Edits to a minibinder against a DUF3127 domain-containing protein

The target was a DUF3127 domain-containing protein from Bacteroidota.

Target sequence: MEIRGKIFQVLPLQSGVSQSSGREWKKQEYVLETNDQYPRKICFQLFGDKVDQYPVNVGDDVVVSVDIDSREYNGRWYTNISAWKIEKVGDMPPMVDSANIPPVDFIPSDPTQSNDDLPF

Starting binder sequence: SLMEYQGAMYELIELAGGKAAPFFIPDQPIMDRLAAGVMTEEEVEELYQEMRRYIRRNFSREEQREMLRVAREVREALLEIVRAQ

Computed backbone of the complex, before any changes:
Amino acid sequence: MEIRGKIFQVLPLQSGVSQSSGREWKKQEYVLETNDQYPRKICFQLFGDKVDQYPVNVGDDVVVSVDIDSREYNGRWYTNISAWKIEKVGDMPPMVDSANIPPVDFIPSDPTQSNDDLPF
Amino acid sequence: SLMEYQGAMYELIELAGGKAAPFFIPDQPIMDRLAAGVMTEEEVEELYQEMRRYIRRNFSREEQREMLRVAREVREALLEIVRAQ
């Protein structure tokens, strides 16, 4: 799943070293504001080395790849939103333009307009 | 300490490939009960058994070995907090 918007807040990094394994752990939380008619704030979290791999600042326009899942506890459902990739809009490959990549449009699934002798 | 519990849970999430499972994240009900000092050793054991069942059901035997070890660290960190209440 992907969520899109602008980084509204970067919360303080949580980090430490596991006593038993000696491994460093990291967790960072972010708030994204959607760019919709009715903007929403989405708090998501990122773990481990990915925190260092995907540096972002407040005001950055991003596409965040997330896992969204929920757990029931005492008749209530609690939802977690966990990122595994963050892409800044200016850092994205020019791939979503139909002019440059072979996306779904190289497979003619629309019977009306595909390959109707358009040389350009 | 609370930080040790959280740290062990985050390590478990990393072992799961960086994807969060609901039971791996310290959620509001657990954090609220820990802060209020009302969590019991029985509740810690129940949480641990749920984590263990989830791990055994959803991961390969190679993945399970480290994940189960870290799940025991979660249990020990929680017991330390509960016993200090």

All structures and effects on binding were predicted by computer, not measured.

Variant 1. Binder Glu14, in helix 1, was changed to Tyr. The starting design could not be placed reliably on the target, so the glutamate had no known partners. The variant was predicted to be neither a stronger nor a weaker binder than the start. Its placement remained uncertain, leaving no contacts to interpret, and the edit was dropped.

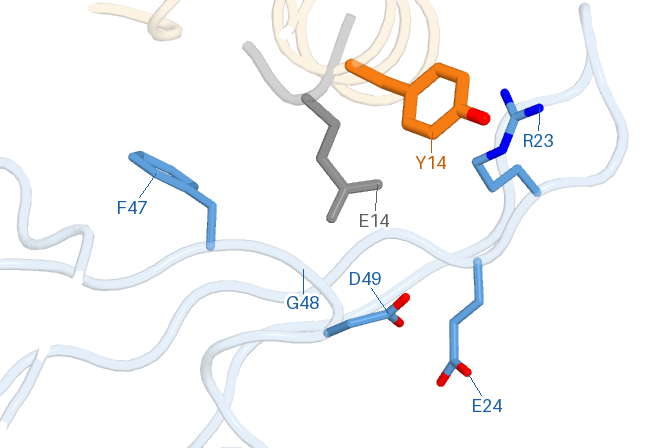
Binder Glu14 to Tyr, with the old side chain in gray, the new one in orange, and target Arg23, Glu24, Phe47, Gly48 and Asp49 in blue. The close-ups each come from a single predicted structure, whose polar contacts are dashed; the discussion ignores those that don't recur across predictions.

Variant 2. Binder Pro29, in helix 2 of the still unplaced starting design, was changed to Tyr. The edit produced far tighter predicted binding. Tyr29 lay against target Tyr73 and Tyr78 and hydrogen-bonded to Asn74 in the loop between them. An aromatic ring with a polar tip probably suited this patch and anchored the binder, and removing a proline may also have steadied the helix. This became the best design so far.

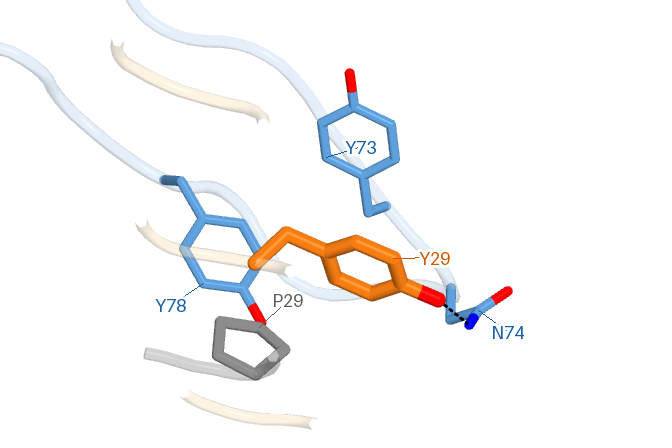
Binder Pro29 to Tyr, with target Tyr73, Asn74 and Tyr78.

Variant 3. Two helix 2 edits were combined, Asp32 to Tyr and Arg33 to Lys. Asp32 had formed a salt bridge with target Arg76 and a hydrogen bond with Tyr78, while Arg33 had only grazed Asn74. Relative to the best design so far, the pair seemed to strongly disfavor complex formation in the prediction. The binder no longer had a reliable placement. Losing the carboxylate and both its bonds was the likelier cause, though the edits were not separated. Neither was kept.

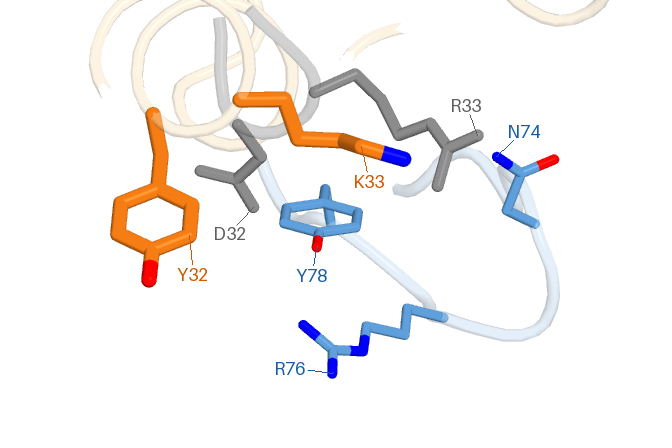
Binder Asp32 to Tyr and Arg33 to Lys, with target Asn74, Arg76 and Tyr78.

Variant 4. Binder Glu11 to Asp was built from the best design so far. In helix 1, the glutamate had hydrogen-bonded to target Ser18 and Ser21. The variant was predicted to be the weaker binder. Asp11 kept both bonds, but the binder shifted: its Gln6 met target Trp25, while its Glu14 left Gly48 and its Ile25 left Tyr73. The cost may have come from this repositioning more than from the shorter acid itself. Glu11 stayed.

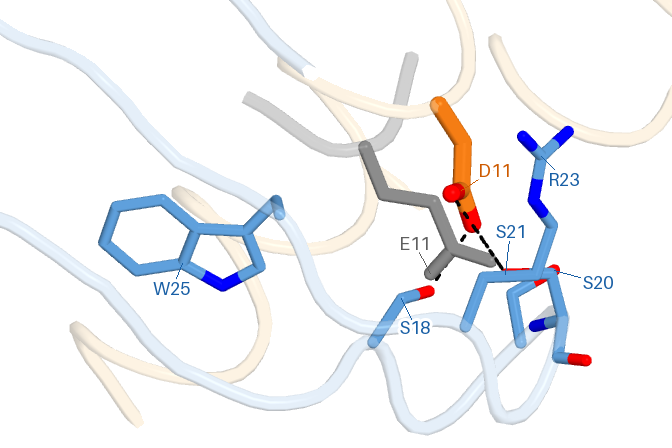
Binder Glu11 to Asp, with target Ser18, Ser20, Ser21, Arg23 and Trp25.

Variant 5. Binder Pro26, which sat in helix 2 and brushed target Tyr73, was changed to Met. Compared with the best design so far, this produced much tighter modelled binding. Met26 also only brushed Tyr73, so its own contacts did not explain the gain. Elsewhere, binder Ala21 met target Asp69, Phe24 met Gln45, and Glu50 hydrogen-bonded to Tyr73. Binder Tyr10, Glu14 and Ile25 lost packing against target Lys27, Gly48 and Tyr73, respectively. Replacing proline, which lacks a backbone NH, perhaps let helix 2 settle better. The edit was carried forward.

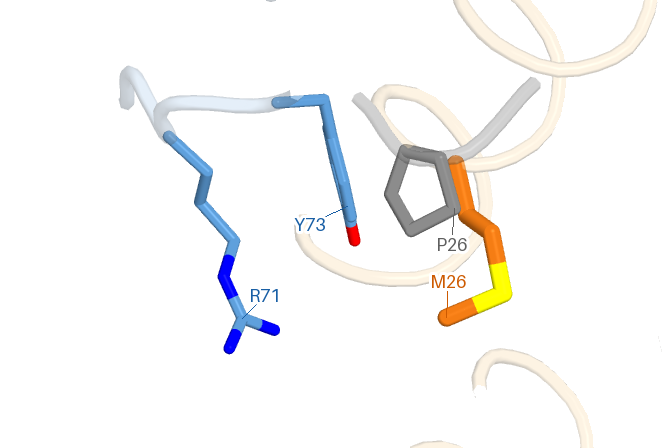
Binder Pro26 to Met, with target Arg71 and Tyr73.

Variant 6. Binder Ala21, in helix 2, was changed to Asn. Its methyl group had rested against target Asp69. Relative to the best design so far, the edit was predicted to disfavor complex formation. Asn21 found no lasting partner, although binder Phe24 reached target Ser82, Ile25 regained Tyr73, and Asp27 formed a salt bridge with Lys27. The larger, polar side chain probably fitted less well, and asparagine is also a poorer helix former. Ala21 was retained.

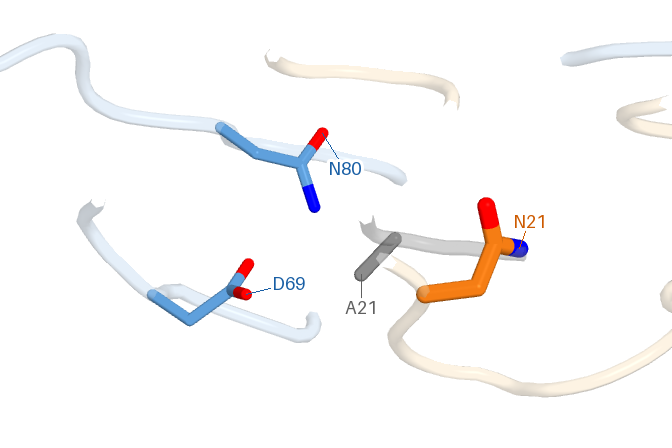
Binder Ala21 to Asn, with target Asp69 and Asn80.

Variant 7. Binder Tyr10 to Arg was built from the best design so far. From helix 1, the tyrosine had pressed against target Trp25 and Phe47 and hydrogen-bonded to Lys27. The variant was computed to be by far the weaker binder. Arg10 still reached both aromatic residues, but it lost the hydrogen bond and brought a positive charge close to Lys27. Repulsion and the missing ring probably both contributed. The edit was discarded.

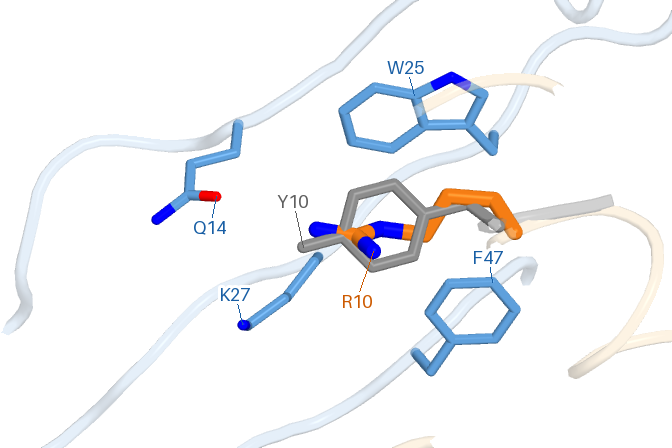
Binder Tyr10 to Arg, with target Gln14, Trp25, Lys27 and Phe47.

Variant 8. Binder Ile13 to His, in helix 1, was paired with Asp27 to Pro, in helix 2. Ile13 had leaned on target Phe47, and Asp27 had made only marginal contact with Lys27. Compared with the best design so far, the pair produced far looser predicted binding. No dependable arrangement of the complex remained. A polar ring beside Phe47 could have been responsible, as could a proline distorting helix 2. Both edits were dropped.

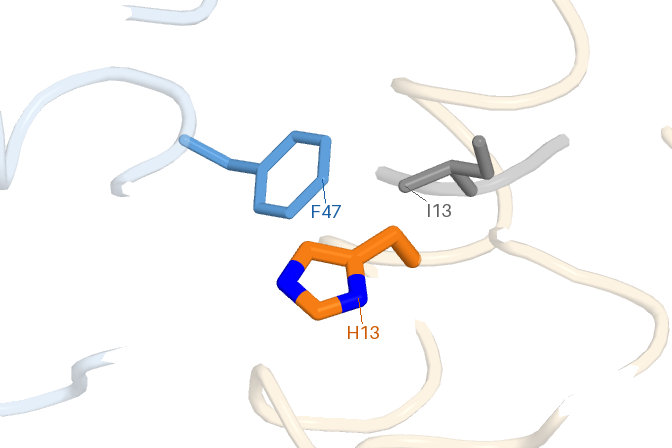
Binder Ile13 to His, with target Phe47.

Variant 9. Binder Glu11 to Asp was tried again, now with Met26 present. Here the glutamate had hydrogen-bonded to target Ser18, Ser20 and Ser21 and had also rested against Ser18. Relative to the best design so far, the edit seemed to leave predicted complex formation about the same. Asp11 kept only the bonds to Ser18 and Ser21. Either acid could evidently engage these serines, and the earlier penalty may have depended on the surrounding design. Glu11 again stayed.

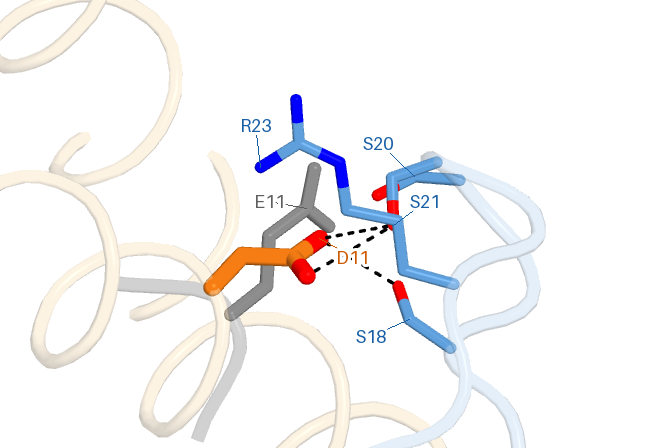
Binder Glu11 to Asp, with target Ser18, Ser20, Ser21 and Arg23.

Variant 10. Binder Gln6 to Met and Leu47 to Phe were built together from the best design so far. Gln6, in helix 1, had touched target Trp25, and Leu47, in helix 3, had touched Tyr73. The variant was predicted to be the weaker binder. Both new side chains kept the same partners, and binder Ile25 added a contact with Tyr73. These contacts did not account for the decline, which could not be assigned to either edit. Neither was adopted.

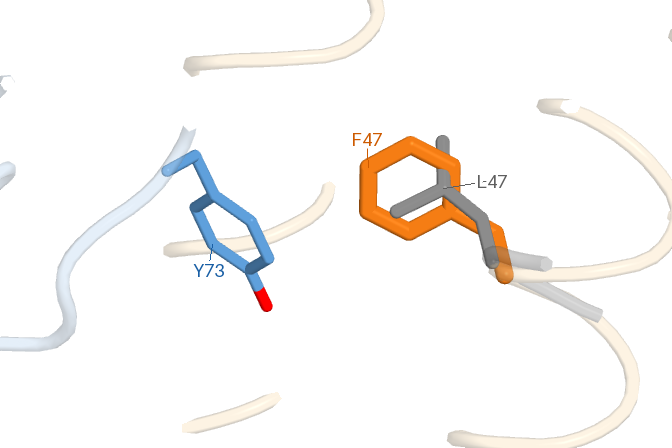
Binder Leu47 to Phe, with target Tyr73.

Variant 11. Binder Tyr10 to Leu was combined with Phe24 to Asn. Tyr10 had contacted target Trp25 and Phe47 and hydrogen-bonded to Lys27, while Phe24, in helix 2, had covered Gln45, Phe47 and Asn80. Compared with the best design so far, the pair produced looser modelled binding. Leu10 touched all three former partners but could not make the hydrogen bond. Asn24 hydrogen-bonded to Gln45 and Asn80 and stayed against Phe47 and Asn80. Binder Glu11 gained a salt bridge with target Arg23, Glu14 met Gly48, and Ala21 met Asn80. These additions apparently did not repay the loss of two rings around Phe47, though neither edit was tested alone. Both were set aside.

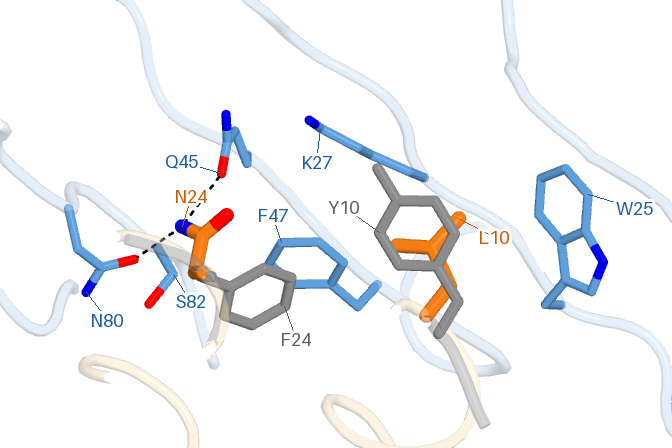
Binder Phe24 to Asn and Tyr10 to Leu, with target Trp25, Lys27, Gln45, Phe47, Asn80 and Ser82.

Variant 12. Binder Ile25, in helix 2, was changed to Ala. It had nestled among target Asp69, Ser70, Arg71 and Asn80. Relative to the best design so far, the edit was predicted to disfavor complex formation strongly. Ala25 reached only Arg71. Although the surrounding target residues were polar, they probably formed a surface that needed a bulky nonpolar group to cover it. Ile25 was kept.

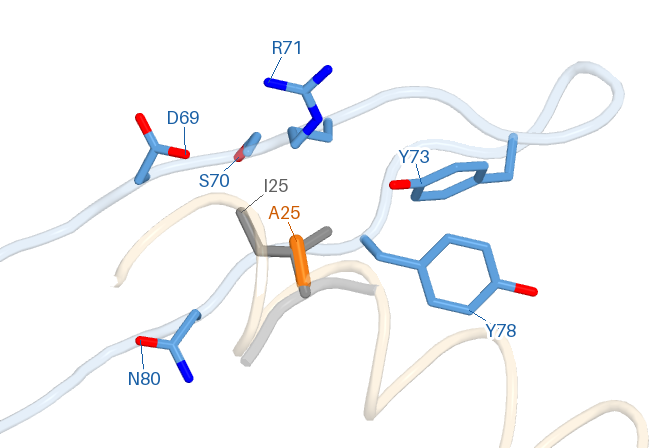
Binder Ile25 to Ala, with target Asp69, Ser70, Arg71, Tyr73, Tyr78 and Asn80.

Variant 13. Binder Tyr29 to Lys was built from the best design so far. The tyrosine had sat against target Tyr73 and Tyr78 and hydrogen-bonded to Asn74. The variant was predicted to be a much weaker binder. Lys29 still lay along both tyrosines, but the bond to Asn74 disappeared, as did the one from binder Asp32 to target Tyr78. A flexible, charged chain was probably a poor substitute for a rigid ring here. The edit was rejected.

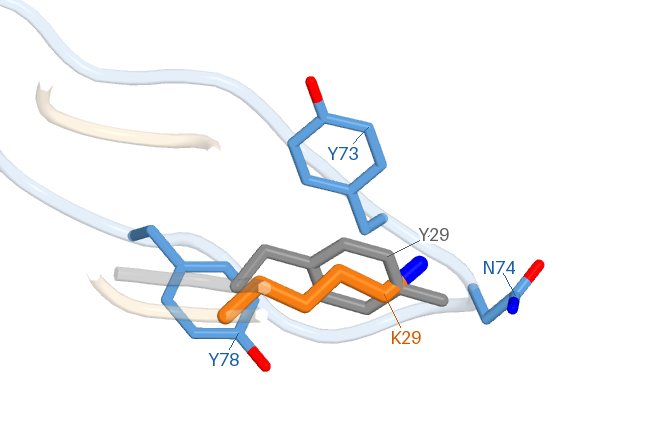
Binder Tyr29 to Lys, with target Tyr73, Asn74 and Tyr78.

Variant 14. Binder Gln6, which rested on target Trp25 from helix 1, was changed to Arg. Compared with the best design so far, the edit produced roughly equivalent computed binding. Arg6 kept the Trp25 contact and added a hydrogen bond to target Gln14, but its positive charge came near Lys27. The new bond and the repulsion may have cancelled. Gln6 remained.

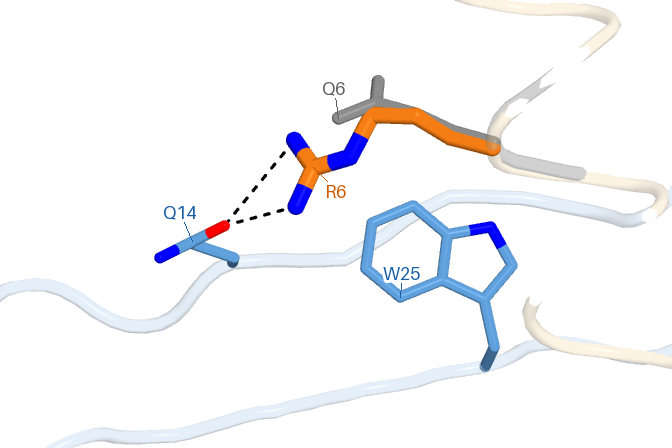
Binder Gln6 to Arg, with target Gln14 and Trp25.

Variant 15. Binder Glu4, near the start of helix 1, was changed to Gln. It had lain against target Gln19, in a loop. Relative to the best design so far, the edit seemed to leave modelled complex formation essentially unaffected. Gln4 only skimmed Gln19, and binder Glu14 picked up a contact with target Phe47. The charge at position 4 probably mattered little, and the edit was not kept.

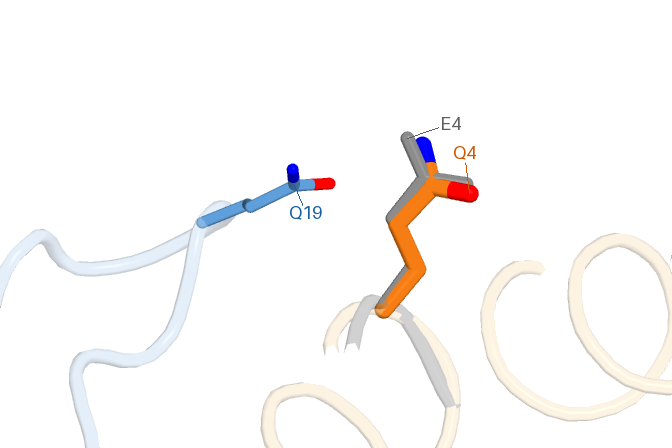
Binder Glu4 to Gln, with target Gln19.

Variant 16. Binder Glu4 to Asp and Glu43 to Arg were built from the best design so far. Glu4 had contacted target Gln19, and Glu43, in helix 3, had grazed Asn74. The variant was expected to be the weaker binder. Asp4 made only faint contact with Gln19, and Arg43 likewise with Asn74. Such small changes in contact did not explain the result, although reversing a charge near a target face bearing several arginines may have contributed. Both edits were dropped.

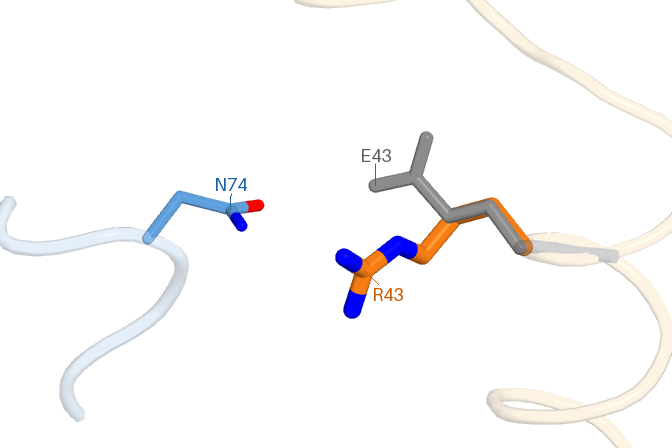
Binder Glu43 to Arg, with target Asn74.

Variant 17. Binder Ile25, which had contacted target Asp69, Ser70, Arg71 and Asn80, was changed to Asn. Compared with the best design so far, this produced far looser predicted binding. Asn25 touched only Ser70 and Arg71 and gained no hydrogen bond to the target. Together with the alanine result, this suggested that the site needed both bulk and nonpolar character. Ile25 stayed.

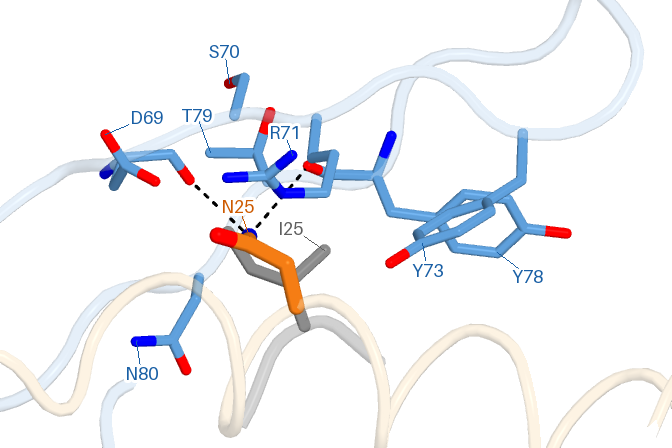
Binder Ile25 to Asn, with target Asp69, Ser70, Arg71, Tyr73, Tyr78, Thr79 and Asn80.

Variant 18. Two neighbors in helix 1 were edited, Ile13 to Ala and Glu14 to Tyr. Ile13 had touched target Phe47, and Glu14 had formed a salt bridge with Arg23. Relative to the best design so far, the pair seemed to favor complex formation in the prediction. Ala13 still touched Phe47, while Tyr14 lay against Arg23 and hydrogen-bonded to it. Binder Glu11 now made a salt bridge with Arg23, and Tyr10 regained its packing against target Lys27. The smaller residue may have let the helix seat better while the ring covered the arginine. Neither edit could be credited alone, since the earlier test of Tyr14 was in a design with no reliable placement. Both were kept.

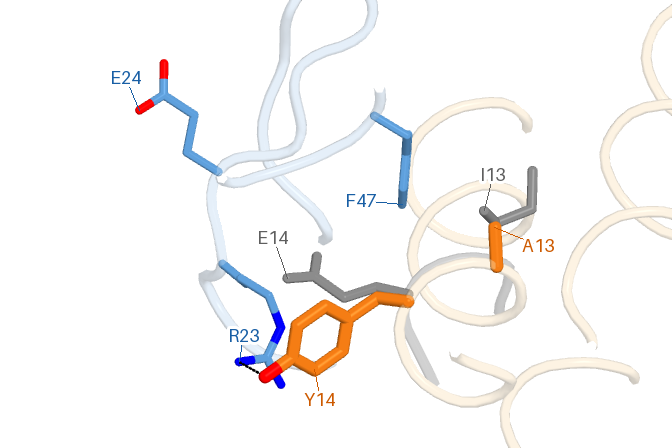
Binder Glu14 to Tyr and Ile13 to Ala, with target Arg23, Glu24 and Phe47.

Variant 18 was the best design overall, carrying Ile13 to Ala, Glu14 to Tyr, Pro26 to Met and Pro29 to Tyr. It was predicted to bind far better than the start, with a confidently modelled interface.

Final binder sequence: SLMEYQGAMYELAYLAGGKAAPFFIMDQYIMDRLAAGVMTEEEVEELYQEMRRYIRRNFSREEQREMLRVAREVREALLEIVRAQ

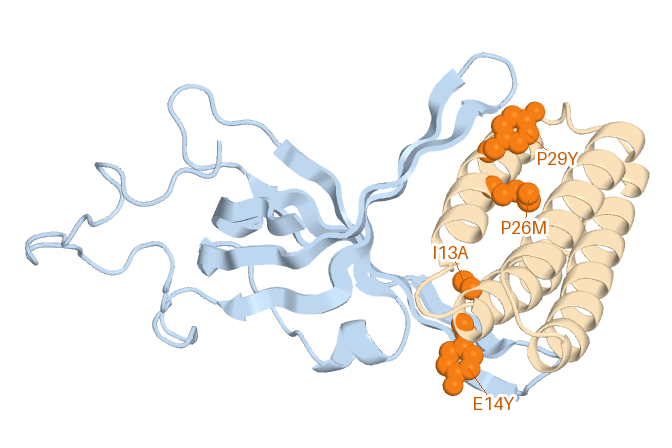
The whole final complex, with the target in pale blue, the binder in pale orange, and side chains that differ from the start as orange spheres.

For this target, the predictions favored a binder whose helix 2 lay across the strands. They favored Tyr29 against target Tyr73, Tyr78 and Asn74, a bulky nonpolar Ile25 over target Asp69 to Arg71 and Asn80, and a small Ala21 at target Asp69. With less certainty, because they were changed only in pairs, they favored an aromatic residue at binder position 24 beside target Phe47 and an acid at 32 facing target Arg76.

In helix 1, the predictions favored Tyr10 among target Trp25, Lys27 and Phe47, an acid at 11 toward the serines and Arg23, and Ala13 together with Tyr14. The final model also had binder Gln28 hydrogen-bonded to the backbone of target Thr79, Leu47 against Tyr73, and Glu50 bridging Arg71 and Tyr73, though none of these was tested alone. The predictions argued against proline at binder positions 26 and 29, small or polar residues at 25, asparagine at 21, and positively charged replacements for the tyrosines at 10 and 29.